The target was limonene-1,2-epoxide hydrolase from Actinomycetes.

Target sequence: MSNEAVVRAFLKGMEQPLSKVPAHLRASMTDDAVWGNSGFPPCVGIEDIVSKHEMSGEVFGDYVLTAEVFHLAEGPDGVVFTERVDVGRTQAGEEILTVQVVGVFEVRDGKIARWTDYFDPRGLLAGLSELPDVEAYFTGKK

Starting antibody Fv, with VH and VL each numbered sequentially: VH: QVQLQESGPGLVKPSETLSLTCTVSGFSSDFLVIHWVRQAPGKGLEWLGVILFSGFAKYNTPFTSRLTISVDTSKNQFSLKLSSVTAADTAVYYCARGYSGAFDHWGQGTLVTVSS VL: EIVLTQSPDFQSVTPKEKVTITCRASQNVGDNLHWYQQKPDQSPKLLIKHADELVSGIPSRFSGSGSGTDFTLTINSLEAEDAATYYCQQSHTPPATFGQGTKLEIK

Folding the sequences together gives this model.
Amino acid sequence: MSNEAVVRAFLKGMEQPLSKVPAHLRASMTDDAVWGNSGFPPCVGIEDIVSKHEMSGEVFGDYVLTAEVFHLAEGPDGVVFTERVDVGRTQAGEEILTVQVVGVFEVRDGKIARWTDYFDPRGLLAGLSELPDVEAYFTGKK
Amino acid sequence: QVQLQESGPGLVKPSETLSLTCTVSGFSSDFLVIHWVRQAPGKGLEWLGVILFSGFAKYNTPFTSRLTISVDTSKNQFSLKLSSVTAADTAVYYCARGYSGAFDHWGQGTLVTVSS
Amino acid sequence: EIVLTQSPDFQSVTPKEKVTITCRASQNVGDNLHWYQQKPDQSPKLLIKHADELVSGIPSRFSGSGSGTDFTLTINSLEAEDAATYYCQQSHTPPATFGQGTKLEIK
Repeated sequence: MSNEAVVRAFLKGMEQPLSKVPAHLRASMTDDAVWGNSGFPPCVGIEDIVSKHEMSGEVFGDYVLTAEVFHLAEGPDGVVFTERVDVGRTQAGEEILTVQVVGVFEVRDGKIARWTDYFDPRGLLAGLSELPDVEAYFTGKK
Repeated sequence: QVQLQESGPGLVKPSETLSLTCTVSGFSSDFLVIHWVRQAPGKGLEWLGVILFSGFAKYNTPFTSRLTISVDTSKNQFSLKLSSVTAADTAVYYCARGYSGAFDHWGQGTLVTVSS
Repeated sequence: EIVLTQSPDFQSVTPKEKVTITCRASQNVGDNLHWYQQKPDQSPKLLIKHADELVSGIPSRFSGSGSGTDFTLTINSLEAEDAATYYCQQSHTPPATFGQGTKLEIK
């Protein structure tokens, strides 16, 4: 299975109620996988990734996140790049988030070893008591 | 292991701001999720809102104009402020840890009475 | 918001009896339904999560069943210490909501 096919299957398998996603993550990612999101510390190891993923359900309930992939390409070193829009919808069909994402994936032995999403975090940070310091974020001064 | 404790004044005058603190111990990590729930005397449980350790919060709709939930990550302290209180806000206030949608650890609760 | 309706509101029960409490959701909540026990002057205690998962440390006489809209909490062979108010809670769709409660008393 090509690295492109692995990433396509991974993103498709994420399109489930949030309560079902942990099983997919464990089946599809390496034990030492790294999950990165813009402006946040990376999450290292499958159990921490599952734990971090479950937290969003505390805020949004058992929602479904779907990914519309516009472009997907594998570079000469096997790294897969995606351009997509991720949309979260409640079980009642209410849209609770929409984010434009460029994602970078590394595949090892048919599983995701690294998953990094780059996006504008300001829309996802609505509802925080304090917005992140945008200048510090982009300059690396934390 | 996980322990939560609410604190704050037990008596608040009408129209003023109710202010409570939840101190959490016995855990490690960025994965802490705290809910606030209240219970009027002799009544059922009412969910007020949730906050992640990151500071990301959501409020129950009737409270969005009066309620602020915040976190001080350096102290593992979560705060609740409810403005413009009336007698209807008299209740025992709880903080609770969220886990997979359930509330698996609760503080002992603190009674707040709104009275002249 | 999802309304949870419990039945009965109140029940006076004899020790050793089997007790059944129901919770009906106004919409499908999958298995995202949880049960709590609250004794007088105490905070709620989680008994059952995700409809049928017994929480560690809770006596095995407690069990839960159901999915979708209809859920049941069962106490097999009631003990005197089980006198309390019981609540269901859903986490399927925000806001989190609770049933109105079922009070059990010992005859």

All structures and outcomes described here were computational predictions, and none was checked by experiment.

## VH L52W

The first mutant, VH L52W in CDR-H2, was predicted to be severely damaging relative to the starting design, which remained the parent. Leucine had rested against the hydrophobic target residues M55 and V59. With tryptophan, the complex could not be modelled reliably, possibly because the indole was too bulky for the space beside this helix.

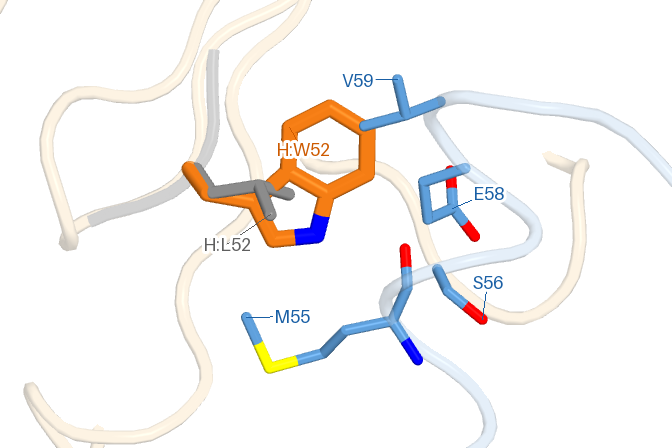
VH L52W laid onto the parent's pose, with the old side chain in gray, the new one in orange and target M55, S56, E58 and V59 in blue. These views use one predicted model apiece and draw its polar contacts as dashes; the text goes by what most predictions agree on, which may be fewer bonds.

## VL H92A

In CDR-L3, VL H92A was predicted to be beneficial, and this mutant became the parent. Histidine had packed against target Q91 while forming a main-chain hydrogen bond with target D62. Alanine gave up the packing but kept the bond, suggesting that the backbone did the useful work here.

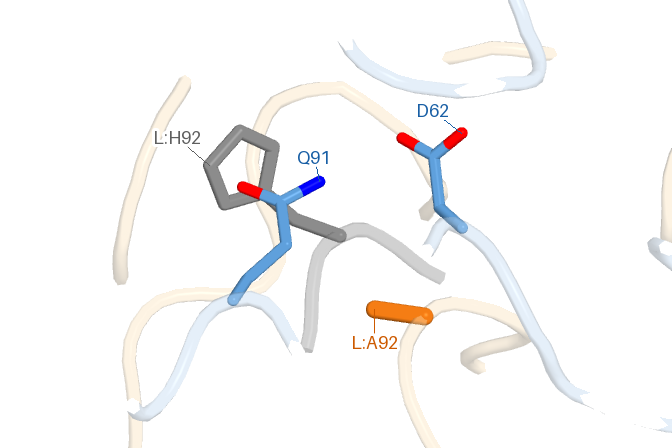
VL H92A beside target D62 and Q91.

## VH G101N

A deleterious effect was predicted for VH G101N in CDR-H3, and glycine was retained. Asparagine preserved the backbone hydrogen bond to target E58, but neighbouring VH S100 lost its own bond to that glutamate, and VH S54 lost contact with target G140. Glycine's conformational freedom may have helped the loop direct several amides at one carboxylate.

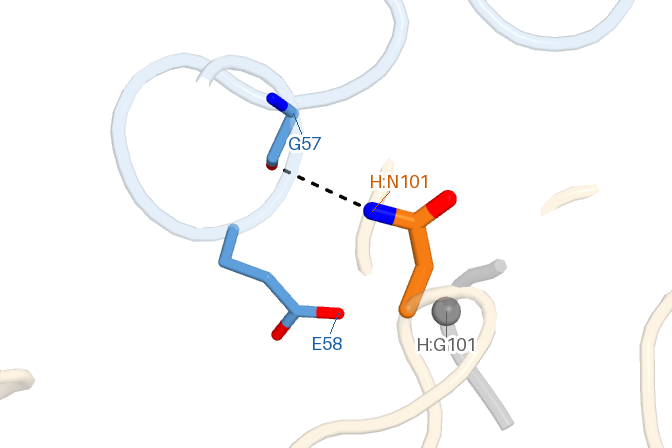
VH G101N with target G57 and E58.

## VH L52W + VL P94I

The double mutant VH L52W + VL P94I was predicted to be highly deleterious and was not carried forward. In the parent, the leucine contacted target M55, V59 and Y137, and the CDR-L3 proline lay against target F60 and G61. No dependable pose emerged for the mutant. Because the tryptophan alone had already been severely damaging, the isoleucine's effect could not be judged.

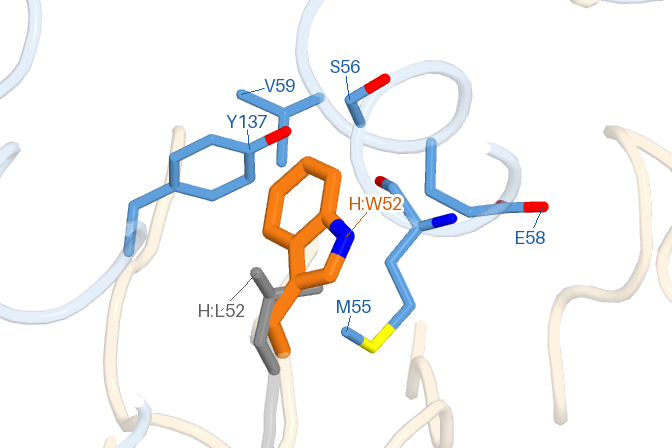
VH L52W from the double mutant, laid onto the parent's pose near target M55, E58, V59 and Y137.

## VH K58F

The CDR-H2 replacement VH K58F was predicted to be neutral, leaving the parent unchanged. Lysine had touched target V59, whereas phenylalanine met target L131. VL N28 gained packing and a hydrogen bond with target Q91, while VH F56 parted from target L131 and VL P94 from target G61. These gains and losses may have cancelled.

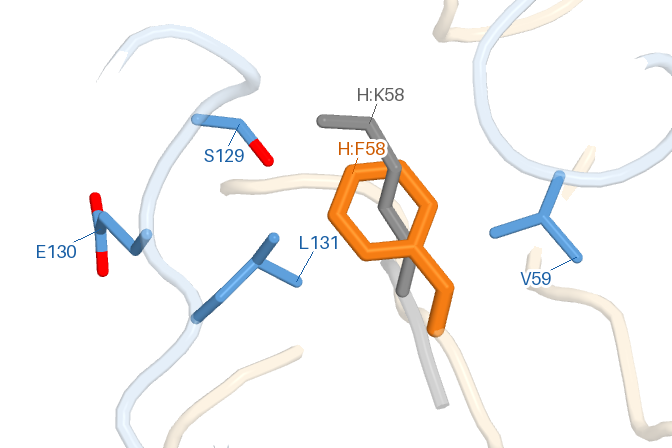
VH K58F near target V59, S129, E130 and L131.

## VH K58V + VH S100N

Together, VH K58V + VH S100N were predicted to be advantageous, and both entered the parent. Valine only grazed target V59, against which lysine had packed, and asparagine in CDR-H3 kept serine's backbone hydrogen bond to target E58. VH F56 exchanged target L131 for target F60. These contacts did not clearly explain the gain, and neither replacement could be credited separately.

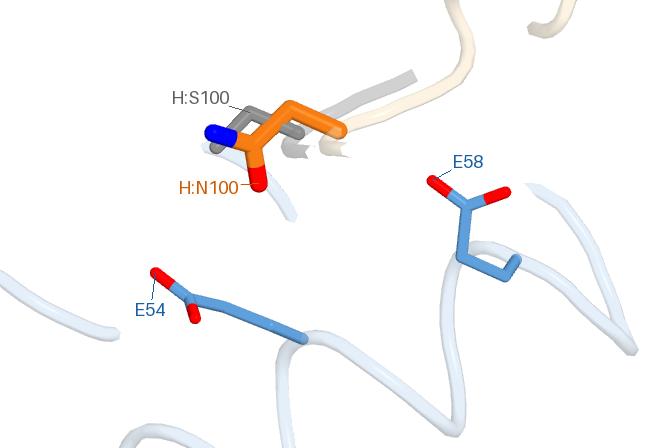
VH S100N beside target E54 and E58.

## VH G98K

VH G98K, in CDR-H3, was predicted to be damaging and was not kept. Glycine had scarcely reached target E58, whereas lysine formed a salt bridge with it. The surrounding packing shifted, however: VH F31, V33 and L52 lost target K52, E58 and V59, respectively, although new contacts appeared, including VH F53 with target M55. Accommodating the long side chain probably cost more than the charge pair returned.

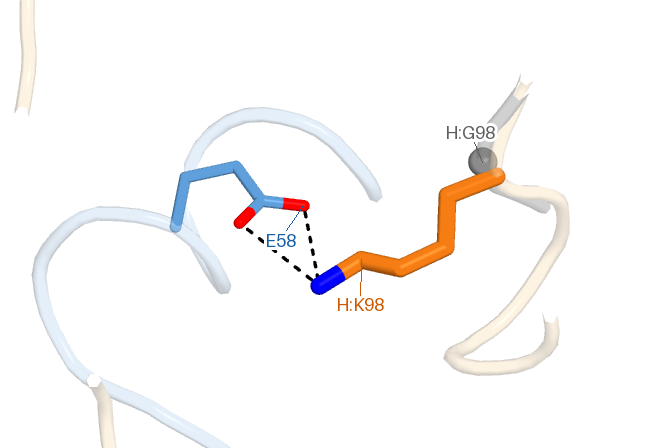
VH G98K and target E58, with the parent laid onto the mutant's pose.

## VL A92N

The prediction for VL A92N was deleterious, so alanine stayed. Asparagine maintained the main-chain bond with target D62 and added a hydrogen bond to target Q91, but VH S54 lost its hold on target A136, as did VH F56 on target F60. Histidine and asparagine had both reached Q91 yet ranked below alanine, pointing to a preference for a small side chain.

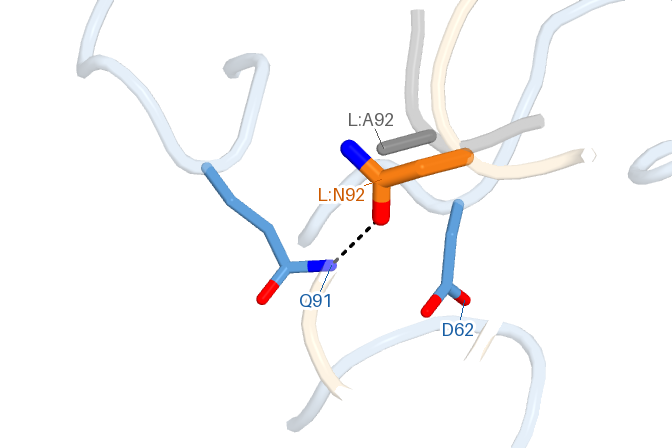
VL A92N with target D62 and Q91.

## VL N32S

In CDR-L1, VL N32S was predicted to be strongly advantageous and gave the next parent. Serine retained asparagine's hydrogen bond and packing with target D62 and also bonded to target Q91, its compact hydroxyl apparently suiting both polar partners. Farther away, VH D30 and F31 gained contact with target K141, and F31 with target G140, while VH F56 lost target F60 and VH V71 lost a backbone bond to target K142. The benefit may therefore have extended beyond the new bond.

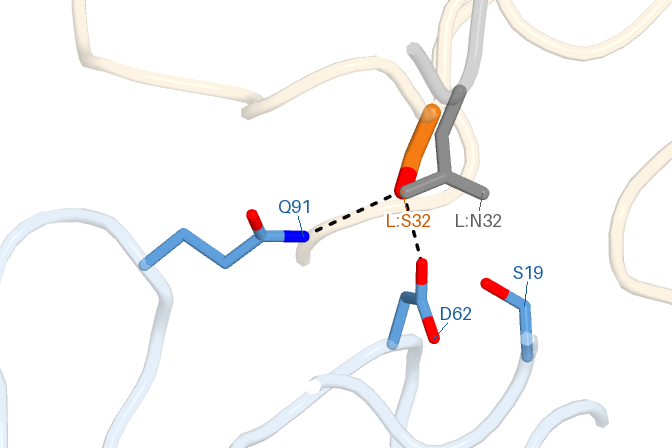
VL N32S among target S19, D62 and Q91.

## VH F56I

VH F56I was predicted to be very damaging, and the parent was retained. This CDR-H2 phenylalanine had spanned a largely hydrophobic target patch comprising V59, L125, L128, D133, A136 and Y137. Isoleucine reached only the last two, and contacts of VH L52 with target M55 and of VH D30 and F31 with target K141 disappeared. Hydrophobicity alone seemed insufficient without the ring's breadth.

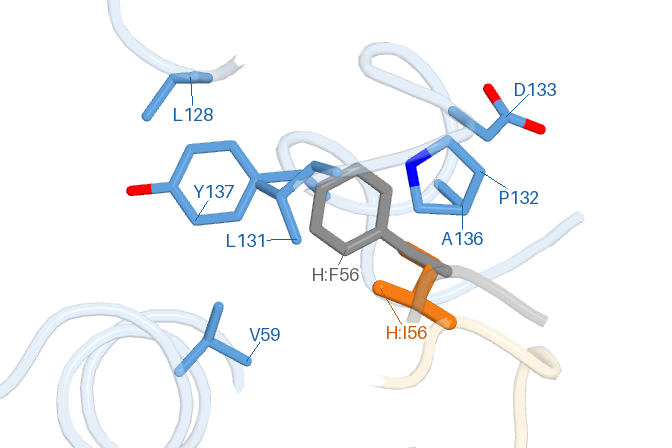
VH F56I facing target V59, L128, D133, A136 and Y137.

## VH N100K

A strongly deleterious outcome was predicted for VH N100K, which was not adopted. The backbone bond to target E58 survived, but VH D30 and F31 lost target K141, and F31 also lost target G140. Lysine gained no salt bridge despite the nearby glutamate. The local contacts did not account for so large a penalty.

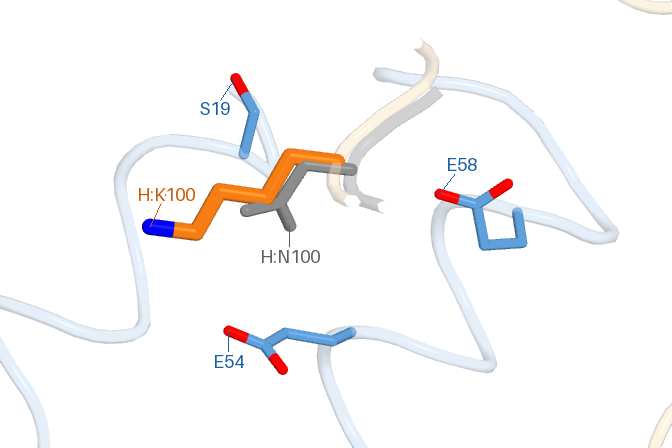
VH N100K near target S19, E54 and E58.

## VH L52I

The replacement VH L52I was predicted to be damaging, so leucine remained. Isoleucine held target M55 but lost V59. VH F53 also separated from target K141 and K142, and VH F31 from target G140, although VH S54 and F56 made new contacts. Taken with the tryptophan mutant, this suggested a site sensitive to branching as well as size.

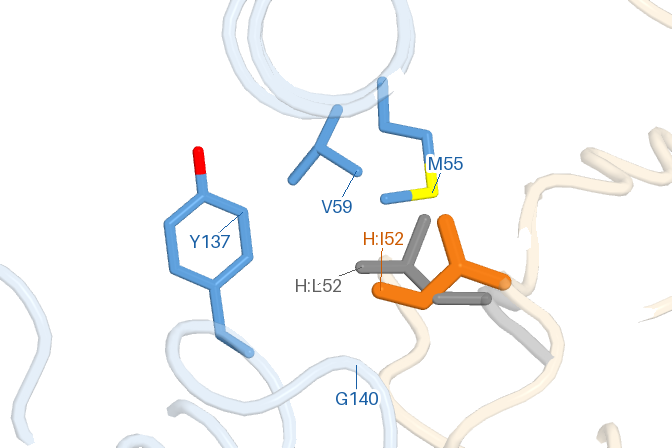
VH L52I with target M55, V59, Y137 and G140.

## VH V50R

For VH V50R in CDR-H2, the predicted effect was severely deleterious, and valine was kept. Valine had made only marginal contact with target E58, and the arginine mutant could not be placed on the target with confidence. Although its charge complemented the glutamate, arginine may have lacked room.

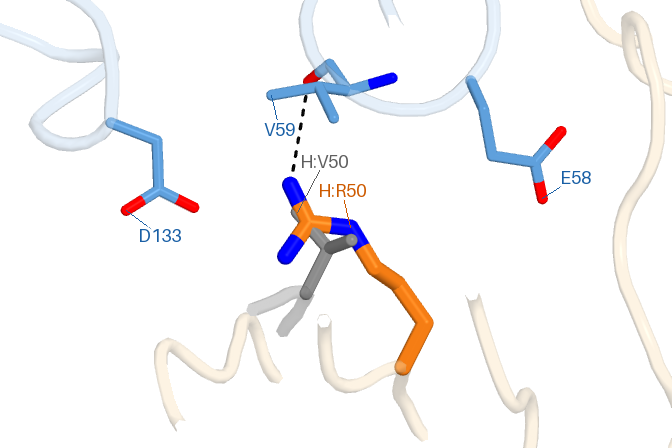
VH V50R laid onto the parent's pose near target E58, V59 and D133.

## VH F56D

VH F56D was predicted to be highly damaging and did not displace the parent. The ring's broad packing shrank to glancing contact with target A136 and Y137, and VH D30 and F31 again lost target K141. A new salt bridge between VL E53 and target K20, and packing of VH V58 against target P132, did not compensate. A short, charged side chain was probably ill suited to this mostly nonpolar patch.

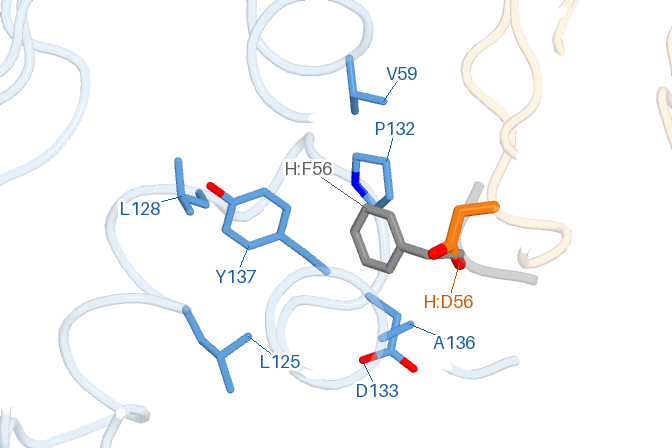
VH F56D facing target V59, L125, L128, D133, A136 and Y137.

## The best design and the target's preferences

The best design carried VH K58V + VH S100N + VL N32S + VL H92A. It ranked far above the starting Fv, and its interface was modelled with confidence.

Final sequence: VH: QVQLQESGPGLVKPSETLSLTCTVSGFSSDFLVIHWVRQAPGKGLEWLGVILFSGFAVYNTPFTSRLTISVDTSKNQFSLKLSSVTAADTAVYYCARGYNGAFDHWGQGTLVTVSS VL: EIVLTQSPDFQSVTPKEKVTITCRASQNVGDSLHWYQQKPDQSPKLLIKHADELVSGIPSRFSGSGSGTDFTLTINSLEAEDAATYYCQQSATPPATFGQGTKLEIK

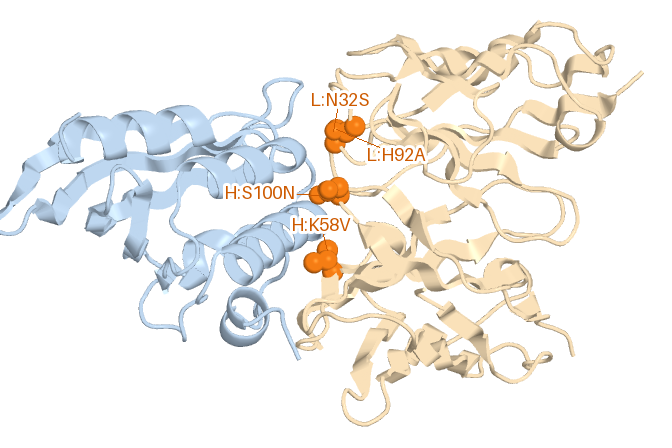
The final complex, with the target in pale blue, the binder in pale orange and side chains differing from the start as orange spheres.

The predictions favored a binder that surrounded target E58 with hydrogen bonds from VH H35 and the backbone of VH Y99, N100 and G101, with glycine preferred at VH 98 and 101. Hydrophobic packing lay alongside: VH F31 and V33 covered target M55, leucine at VH 52 bridged target M55 and V59, and an aromatic ring at VH 56 filled the patch around target L128 and Y137. Near target D62 and Q91, small residues were favored, namely serine at VL 32 for hydrogen bonding and alanine at VL 92, where the backbone made the contact. Valine at VH 58 and asparagine at VH 100 were supported as a pair.

The predictions disfavored enlarging or rebranching VH L52, removing the ring of VH F56, and placing long, positively charged side chains near target E58 at VH 50, 98 or 100. An added salt bridge or hydrogen bond was not by itself enough to improve a design.